# Eyes on the side chains: variants of a minibinder for Clp protease

The target is the bacterial ATP-dependent Clp protease proteolytic subunit.

Target sequence: MADCNEKKEAETPSMIKKAEEYLATKRRVFLWGQVDDESAERIVKQLLYLDSLNNDDIVFFINSPGGVISSGLAIYDCMNAIKSDVVTVCCGQAASMGAVLLTAGAKGKRAAWPNARIMIHQPLIHGEIVAPASDIQIQAEEMLRIRGITGKILAETSGHTMEEIDRDTERDNFMSAEEAKAYGLVDKVESLI

Starting binder sequence: MKTEREKLIEALETILGFYYSQRDHPGAYDVTEYIEDLEEYLEEVKAGEYKYRYLRLFGVYFM

The predicted pose of the binder on its target:
Amino acid sequence: MADCNEKKEAETPSMIKKAEEYLATKRRVFLWGQVDDESAERIVKQLLYLDSLNNDDIVFFINSPGGVISSGLAIYDCMNAIKSDVVTVCCGQAASMGAVLLTAGAKGKRAAWPNARIMIHQPLIHGEIVAPASDIQIQAEEMLRIRGITGKILAETSGHTMEEIDRDTERDNFMSAEEAKAYGLVDKVESLI
Amino acid sequence: MKTEREKLIEALETILGFYYSQRDHPGAYDVTEYIEDLEEYLEEVKAGEYKYRYLRLFGVYFM
Repeated sequence: MADCNEKKEAETPSMIKKAEEYLATKRRVFLWGQVDDESAERIVKQLLYLDSLNNDDIVFFINSPGGVISSGLAIYDCMNAIKSDVVTVCCGQAASMGAVLLTAGAKGKRAAWPNARIMIHQPLIHGEIVAPASDIQIQAEEMLRIRGITGKILAETSGHTMEEIDRDTERDNFMSAEEAKAYGLVDKVESLI
Repeated sequence: MKTEREKLIEALETILGFYYSQRDHPGAYDVTEYIEDLEEYLEEVKAGEYKYRYLRLFGVYFM
């Protein structure tokens, strides 16, 4: 039986695939867009994999408007659980949960590109559920718990008190890269790559 | 020690506080109908004339 006389067409990786493969060898991870189940799963798997290879720094580029808080907390907890330091870099924007992930980078290793925009605000609510009125206290407690978790992260990473964070996140609080540095959300303004 | 009615009032006021904060937030999900529903129920509870029922609440926390 003549096996393999057929010419195999090599699949040439696109420039995008080549770039992604190269950047992975450099321990670069990217959040580009929404924080949701899909992006969080990808990033958590990437962080765990890179940490398994060695414990050199991982560079986490963030360009995100935020998203689902539970998904963001999965990434956040993973960043704290692995042995590698996670260097965070804001590119374009880091808003809401994106800002939480940005400021959660290793102390002294949180950066924003010069034209980055950072925004912090309190948790918002989206969608609906139908619940019996007897569960209202449970829902109220959960809402307060979520605000407490995200507020505590911002307070601890920025050096502000919980009261200051509550005041400063009551409305959308947009910051330039330099303002975010002054506030304590990042450590430096530079075009880190 | 708080009564069951007092606990319910506090919970409703907590949820409404979140809704009020979000109402004025540009680009946020519209919670107007939820506010109106909960304000009505809160007044019934305060008056002591409330009945057990289902309420529409928000389901996902975004940031």

All structures and binding effects here come from computation, not measurement.

## Step 1: Y54L

Problem: Y54, on the binder's strand, rests against target V130, A131 and P132. Does binding survive Y54L intact?

Solution: Yes, predicted binding is intact. Leucine touches only P132, so the ring's wider coverage seems dispensable. The starting design remains the current lead, which changes only when a variant ranks higher.

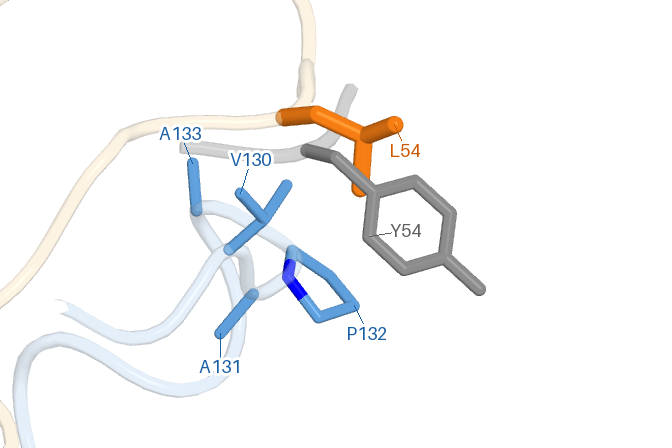
Y54L beside target V130, A131 and P132, with the old side chain gray, the new one orange and target residues blue. Here and below, any dashes link polar atoms that lie close in one sampled model; the description keeps to bonds found in a majority of the models.

## Step 2: I15E/F58I

Problem: I15, in the binder's first helix, meets target I136, A140 and M143, while F58 on its strand meets target I125 and G127. Does I15E/F58I retain, exceed or fall short of the current lead's binding?

Solution: It is predicted to fall short. The variant cannot be placed reliably, so its contacts are unknown. Burying a charge in a hydrophobic patch is a plausible cost, but either mutation could be responsible.

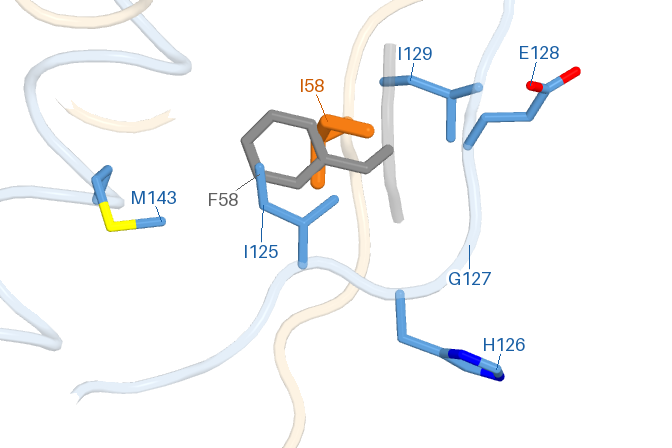
F58I near target I125, H126 and G127.

## Step 3: T14I/H25E

Problem: The binder's helical T14 touches target A140 and L144. Its loop residue H25 touches target L124 and hydrogen-bonds to D172. Does T14I/H25E sacrifice binding strength?

Solution: No, modelled strength is preserved. I14 keeps the same partners, while E25 loses the histidine's contacts and puts a negative charge near target D172. The pair is tolerated despite that likely repulsion, but is not carried forward.

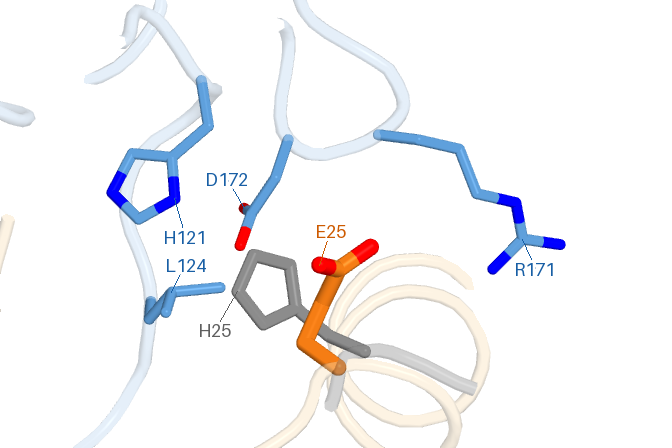
H25E near target L124, R171 and D172.

## Step 4: H25M/V60N

Problem: Binder H25 contacts target L124 and D172, and V60 on the binder's strand pairs its backbone with target H126. Is H25M/V60N something I'd regret ordering, binding-wise?

Solution: Not really; predicted binding is about the same. M25 keeps the L124 contact without the bond to D172. N60 preserves the pairing, which uses no side-chain atoms.

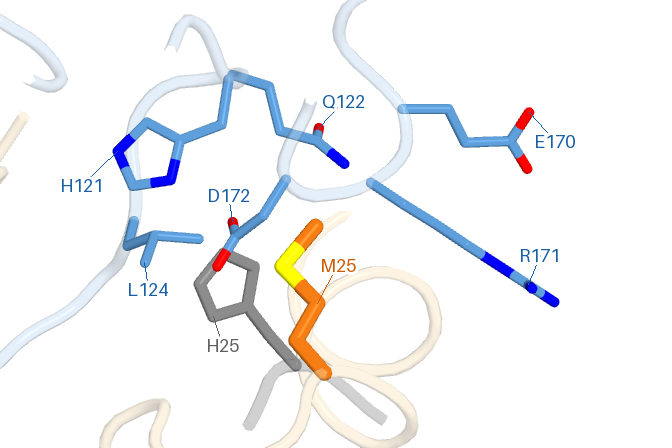
H25M beside target L124 and D172.

## Step 5: M63T

Problem: The binder's terminal M63 nestles among target I69, S96, M97, V100, H121, P123 and T150, with backbone bonds to G67 and M97. Does M63T compromise recognition of the target?

Solution: No, computed recognition is essentially unaffected. Threonine gives up the pocket contacts, and its backbone bonds to target S96 and L124 instead. Binder Y61 also shifts its pairing from target I69 to H126, a rearrangement that may compensate.

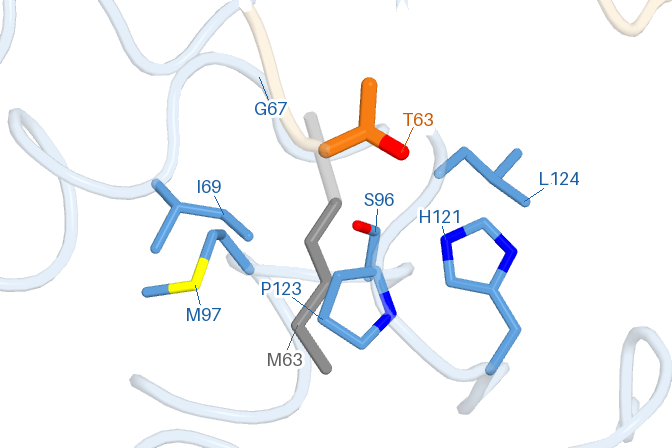
M63T among target S96, M97, H121 and L124.

## Step 6: L55F

Problem: L55, on the binder's strand, pairs with the backbone of target A131 and leans on A133 and I136. If we make L55F, do we lose affinity?

Solution: No, predicted affinity is kept. Phenylalanine makes the same contacts, suggesting room for a larger hydrophobic group. The starting design still leads.

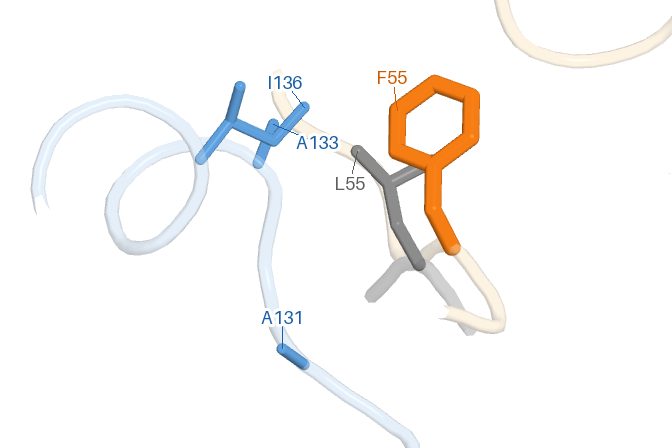
L55F beside target A131, A133 and I136.

## Step 7: F58L/F62Y

Problem: On the binder's strand, F58 touches target I125 and G127, while F62 lies against target G67, V68 and H126 and pairs with L124. Does binding survive F58L/F62Y intact?

Solution: Yes, and it is predicted to improve. L58 contacts target I125 and H126, and Y62 adds a hydrogen bond to target Q34. The new hydroxyl may help, as may a better fit for leucine, but neither is tested alone. Both join the current lead.

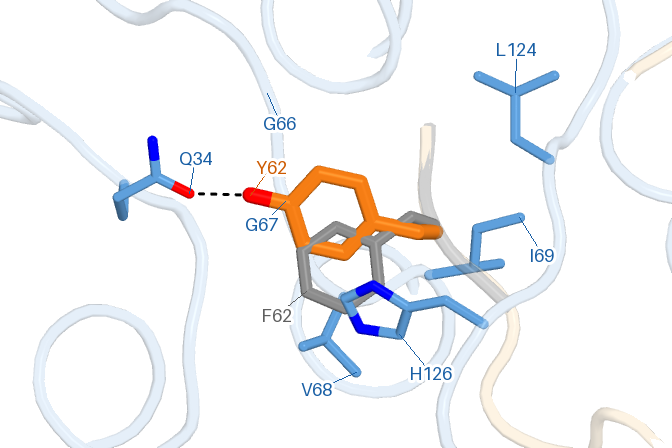
F62Y near target Q34, G67 and H126.

## Step 8: L55Y/R56A

Problem: Binder L55 sits against target A133 and I136, and its neighbor R56 against target E128. Does L55Y/R56A retain, exceed or fall short of the current lead's binding?

Solution: It falls short in the prediction. A56 still touches E128 and Y55 keeps its backbone pairing, but neither Y55 nor binder L57 reaches target I136. Since phenylalanine is tolerated, the hydroxyl may suit this greasy spot poorly, although losing arginine could also matter.

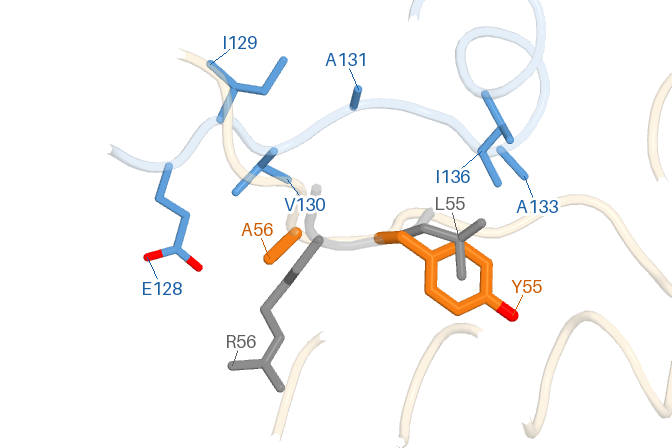
L55Y/R56A near target E128, A133 and I136.

## Step 9: H25L

Problem: Binder H25 rests on target L124 and hydrogen-bonds to D172. Does H25L sacrifice binding strength?

Solution: No, computed strength is preserved. Leucine settles against target Q122 and R171 instead, further evidence that the D172 bond is optional. The current lead keeps histidine.

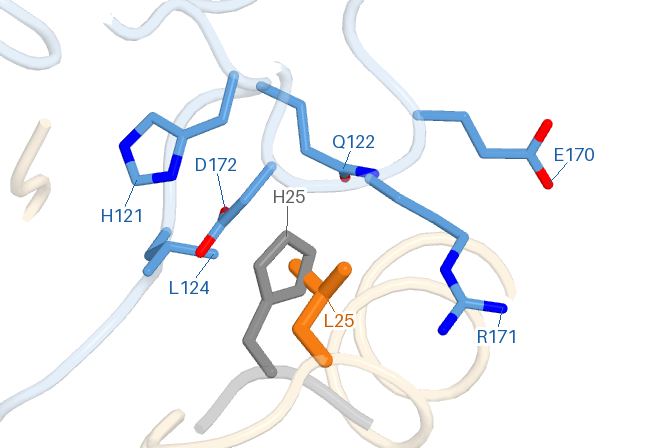
H25L among target Q122, L124, R171 and D172.

## Step 10: Y29Q

Problem: Y29, in the loop between the binder's helices, lies against target H126. Would I regret ordering Y29Q?

Solution: No, it improves predicted binding. Glutamine keeps that contact and adds a hydrogen bond to the backbone of target G127. Its flexible amide probably reaches a partner that the rigid ring cannot. Y29Q is carried forward.

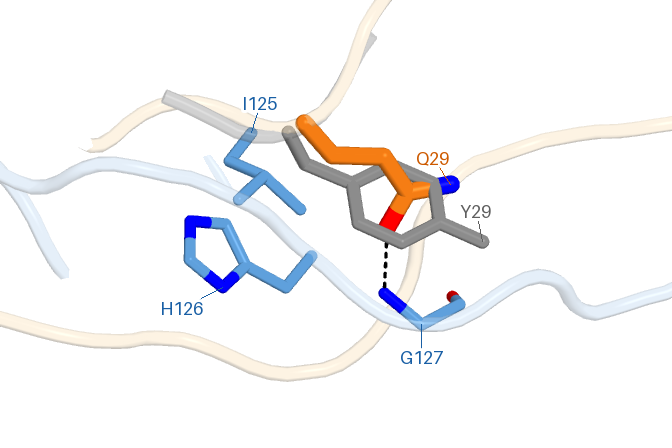
Y29Q beside target H126 and G127.

## Step 11: R56Y/L58H

Problem: Binder R56 touches target E128, and binder L58 touches target I125 and H126. Does R56Y/L58H compromise recognition of the target?

Solution: Yes, predicted recognition is severely compromised, and no trustworthy bound arrangement emerges. Polar histidine may be a poor neighbor for I125, but there are no contacts to check, and the tyrosine could share the blame.

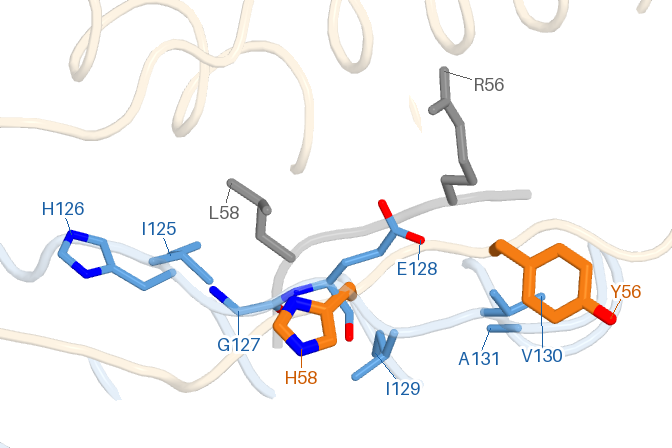
R56Y/L58H overlaid on the current lead's pose, near target I125, H126 and E128.

## Step 12: Q22S/M63S

Problem: Q22, in the binder's first helix, touches target L124 and hydrogen-bonds to the backbone of I125. Binder M63 fills the pocket around target M97. If we make Q22S/M63S, do we lose affinity?

Solution: Yes, modelled affinity falls sharply. S22 keeps the I125 bond but loses L124, and S63 only grazes the target. Both serines may be too small to replace the lost packing; this step cannot separate their effects.

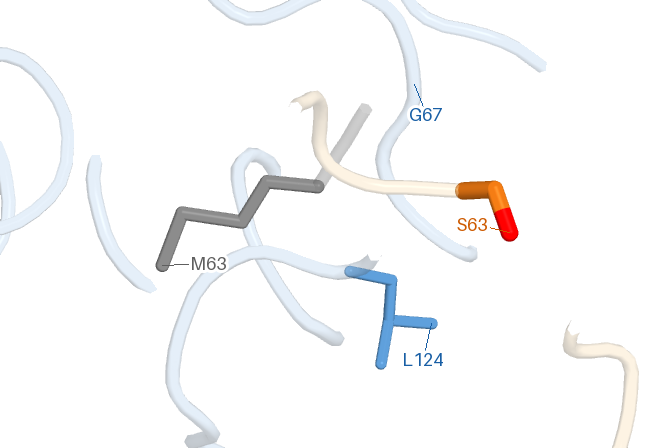
M63S near target G67 and L124, with the old binder overlaid on the new pose.

## Step 13: E4H

Problem: E4, early in the binder's first helix, just brushes target Q137. Does binding survive E4H intact?

Solution: Yes, it is expected to stay intact. Histidine makes the same glancing contact, so this position is probably too peripheral to matter much.

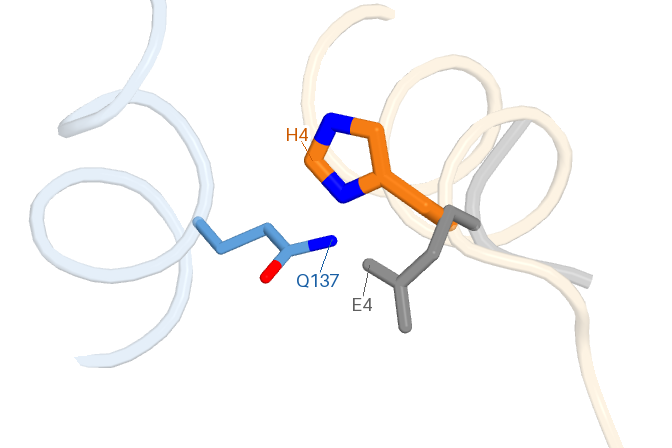
E4H near target Q137.

## Step 14: Y54V/L55Q

Problem: Binder Y54 covers target V130 through P132, while binder L55 pairs with target A131 and touches A133 and I136. Does Y54V/L55Q retain, exceed or fall short of the current lead's binding?

Solution: Its predicted binding falls far short. V54 hardly reaches P132, and Q55 touches only V130, losing the backbone pairing. Binder I15 and L57 also leave target I136. As with L55Y, a polar group at 55 may disturb this hydrophobic cluster, though valine could contribute.

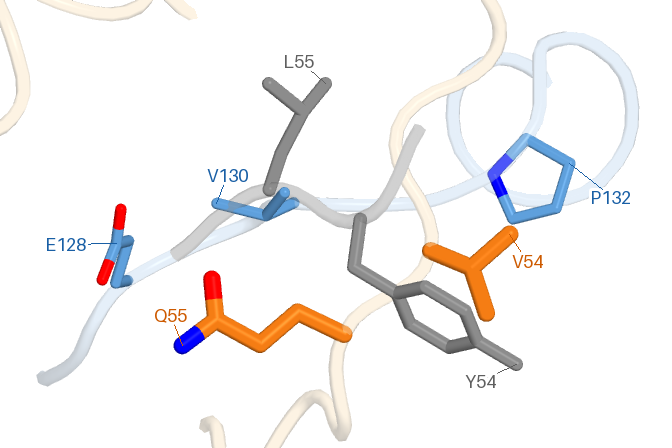
Y54V/L55Q near target V130 and P132, with the old binder overlaid on the new pose.

## Step 15: T14F/H25K

Problem: Binder T14 meets target A140 and L144. In the current lead, H25 touches target L124 and hydrogen-bonds to H121 and D172. Does T14F/H25K sacrifice binding strength?

Solution: Yes, computed strength drops. F14 adds a contact with target M143, and K25 bonds to the backbone of target E170 instead. Binder F18 loses target L144, and binder S21 loses its bond to target Q122. Position 25 tolerates several replacements, so crowding by F14 is a reasonable but unproven explanation.

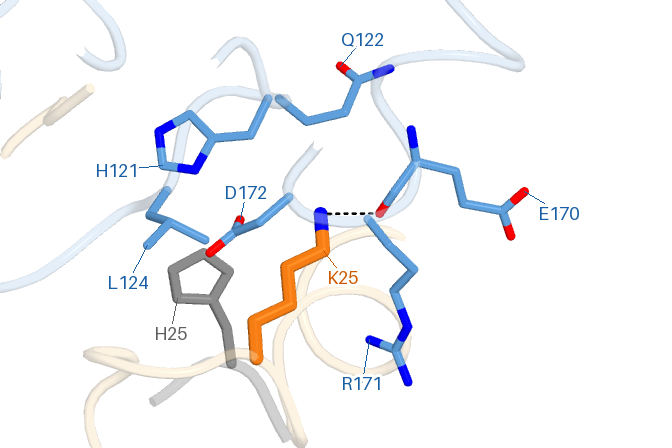
H25K among target H121, L124, E170 and D172.

## Step 16: Y54F

Problem: Binder Y54 lies across target V130, A131 and P132. Is Y54F an order I'd regret?

Solution: Not really; modelled binding is essentially unchanged. Phenylalanine covers the same residues, suggesting that the hydroxyl adds little.

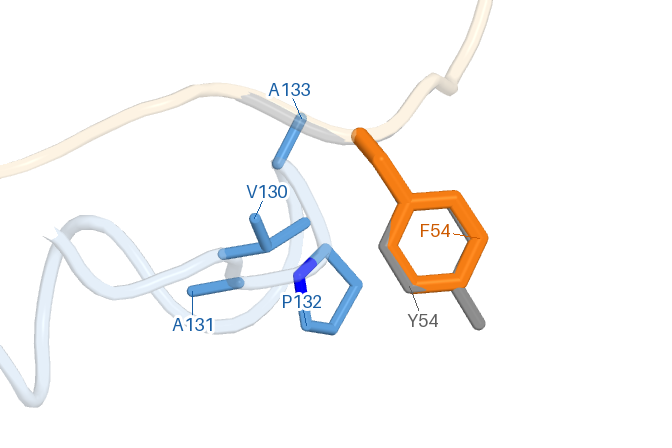
Y54F beside target V130, A131 and P132.

## Step 17: Q22T

Problem: Binder Q22 leans on target L124 and bonds to the backbone of I125. Does Q22T compromise recognition of the target?

Solution: Yes, predicted recognition suffers badly. Like serine, threonine keeps the I125 bond but loses L124, and the bond from binder G27 to target H126 disappears again. Glutamine's length seems to matter, letting it pack and hydrogen-bond at once. The current lead keeps Q22.

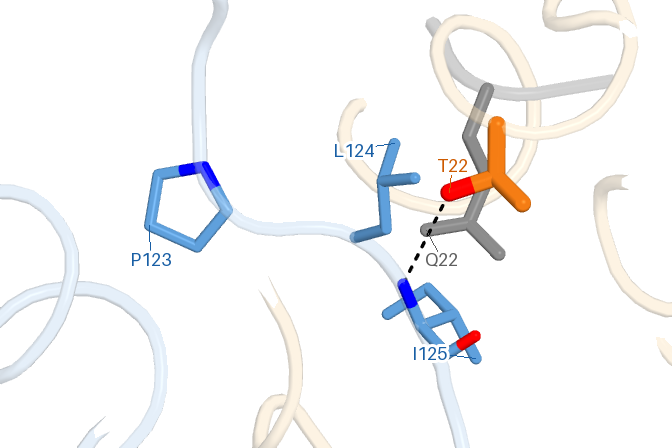
Q22T beside target P123, L124 and I125.

## Step 18: S21Y/Y52R

Problem: S21, in the binder's first helix, hydrogen-bonds to target Q122. The binder's loop residue Y52 has no consistent target contact in the current lead. If we make S21Y/Y52R, do we lose affinity?

Solution: No, we gain predicted affinity. Y21 bonds to the backbones of target Q122 and T169 and lies against Q122, L124 and E170, while R52 only skims target A133. That points to tyrosine's longer reach, though neither mutation is tested alone. Both are kept.

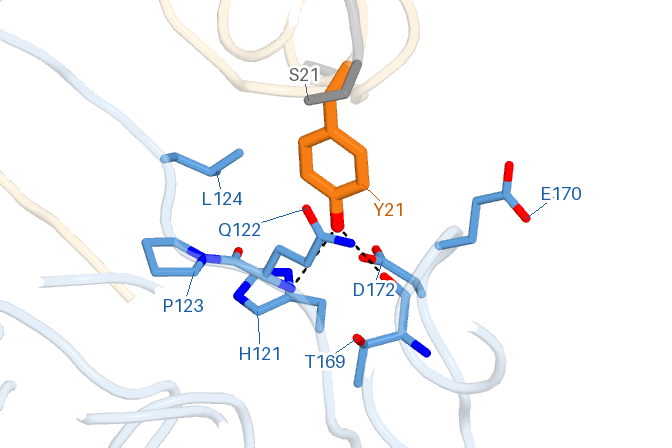
S21Y among target Q122, L124, T169 and E170.

## The design with S21Y/Y29Q/Y52R/F58L/F62Y

This combination ranks best overall, with predicted binding far better than the start's and a confidently modelled interface.

Final binder sequence: MKTEREKLIEALETILGFYYYQRDHPGAQDVTEYIEDLEEYLEEVKAGEYKRRYLRLLGVYYM

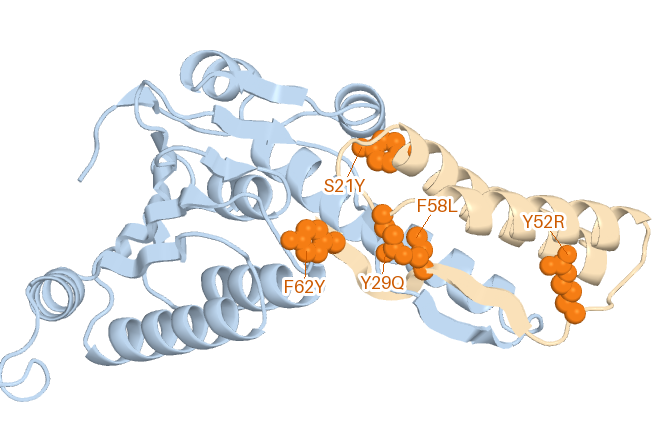
The whole complex, with the target pale blue, the binder pale orange and the side chains of S21Y/Y29Q/Y52R/F58L/F62Y as orange spheres.

## What this target wants from a binder

The predictions favor a binder strand that pairs with the target backbone at L124, H126, I129 and A131. Beside it, hydrophobic binder residues, including I15, F18, L55, L57 and Y61, cover the target helix from I136 to R147. Leucine or phenylalanine suits binder position 55, and leucine at 58 does well alongside tyrosine at 62.

They also favor side chains long enough to pack while hydrogen-bonding to the target backbone: tyrosine at binder position 21 and glutamine at 22 and 29. Positions 4, 25 and 54 are more forgiving, and 63 accepts threonine as well as methionine.

The clearest thing to avoid is shortening binder Q22. Variants with charged or polar groups at 15, 55 or 58, or a bulky ring at 14, also have weaker predicted binding, though each of those warnings rests on paired mutations.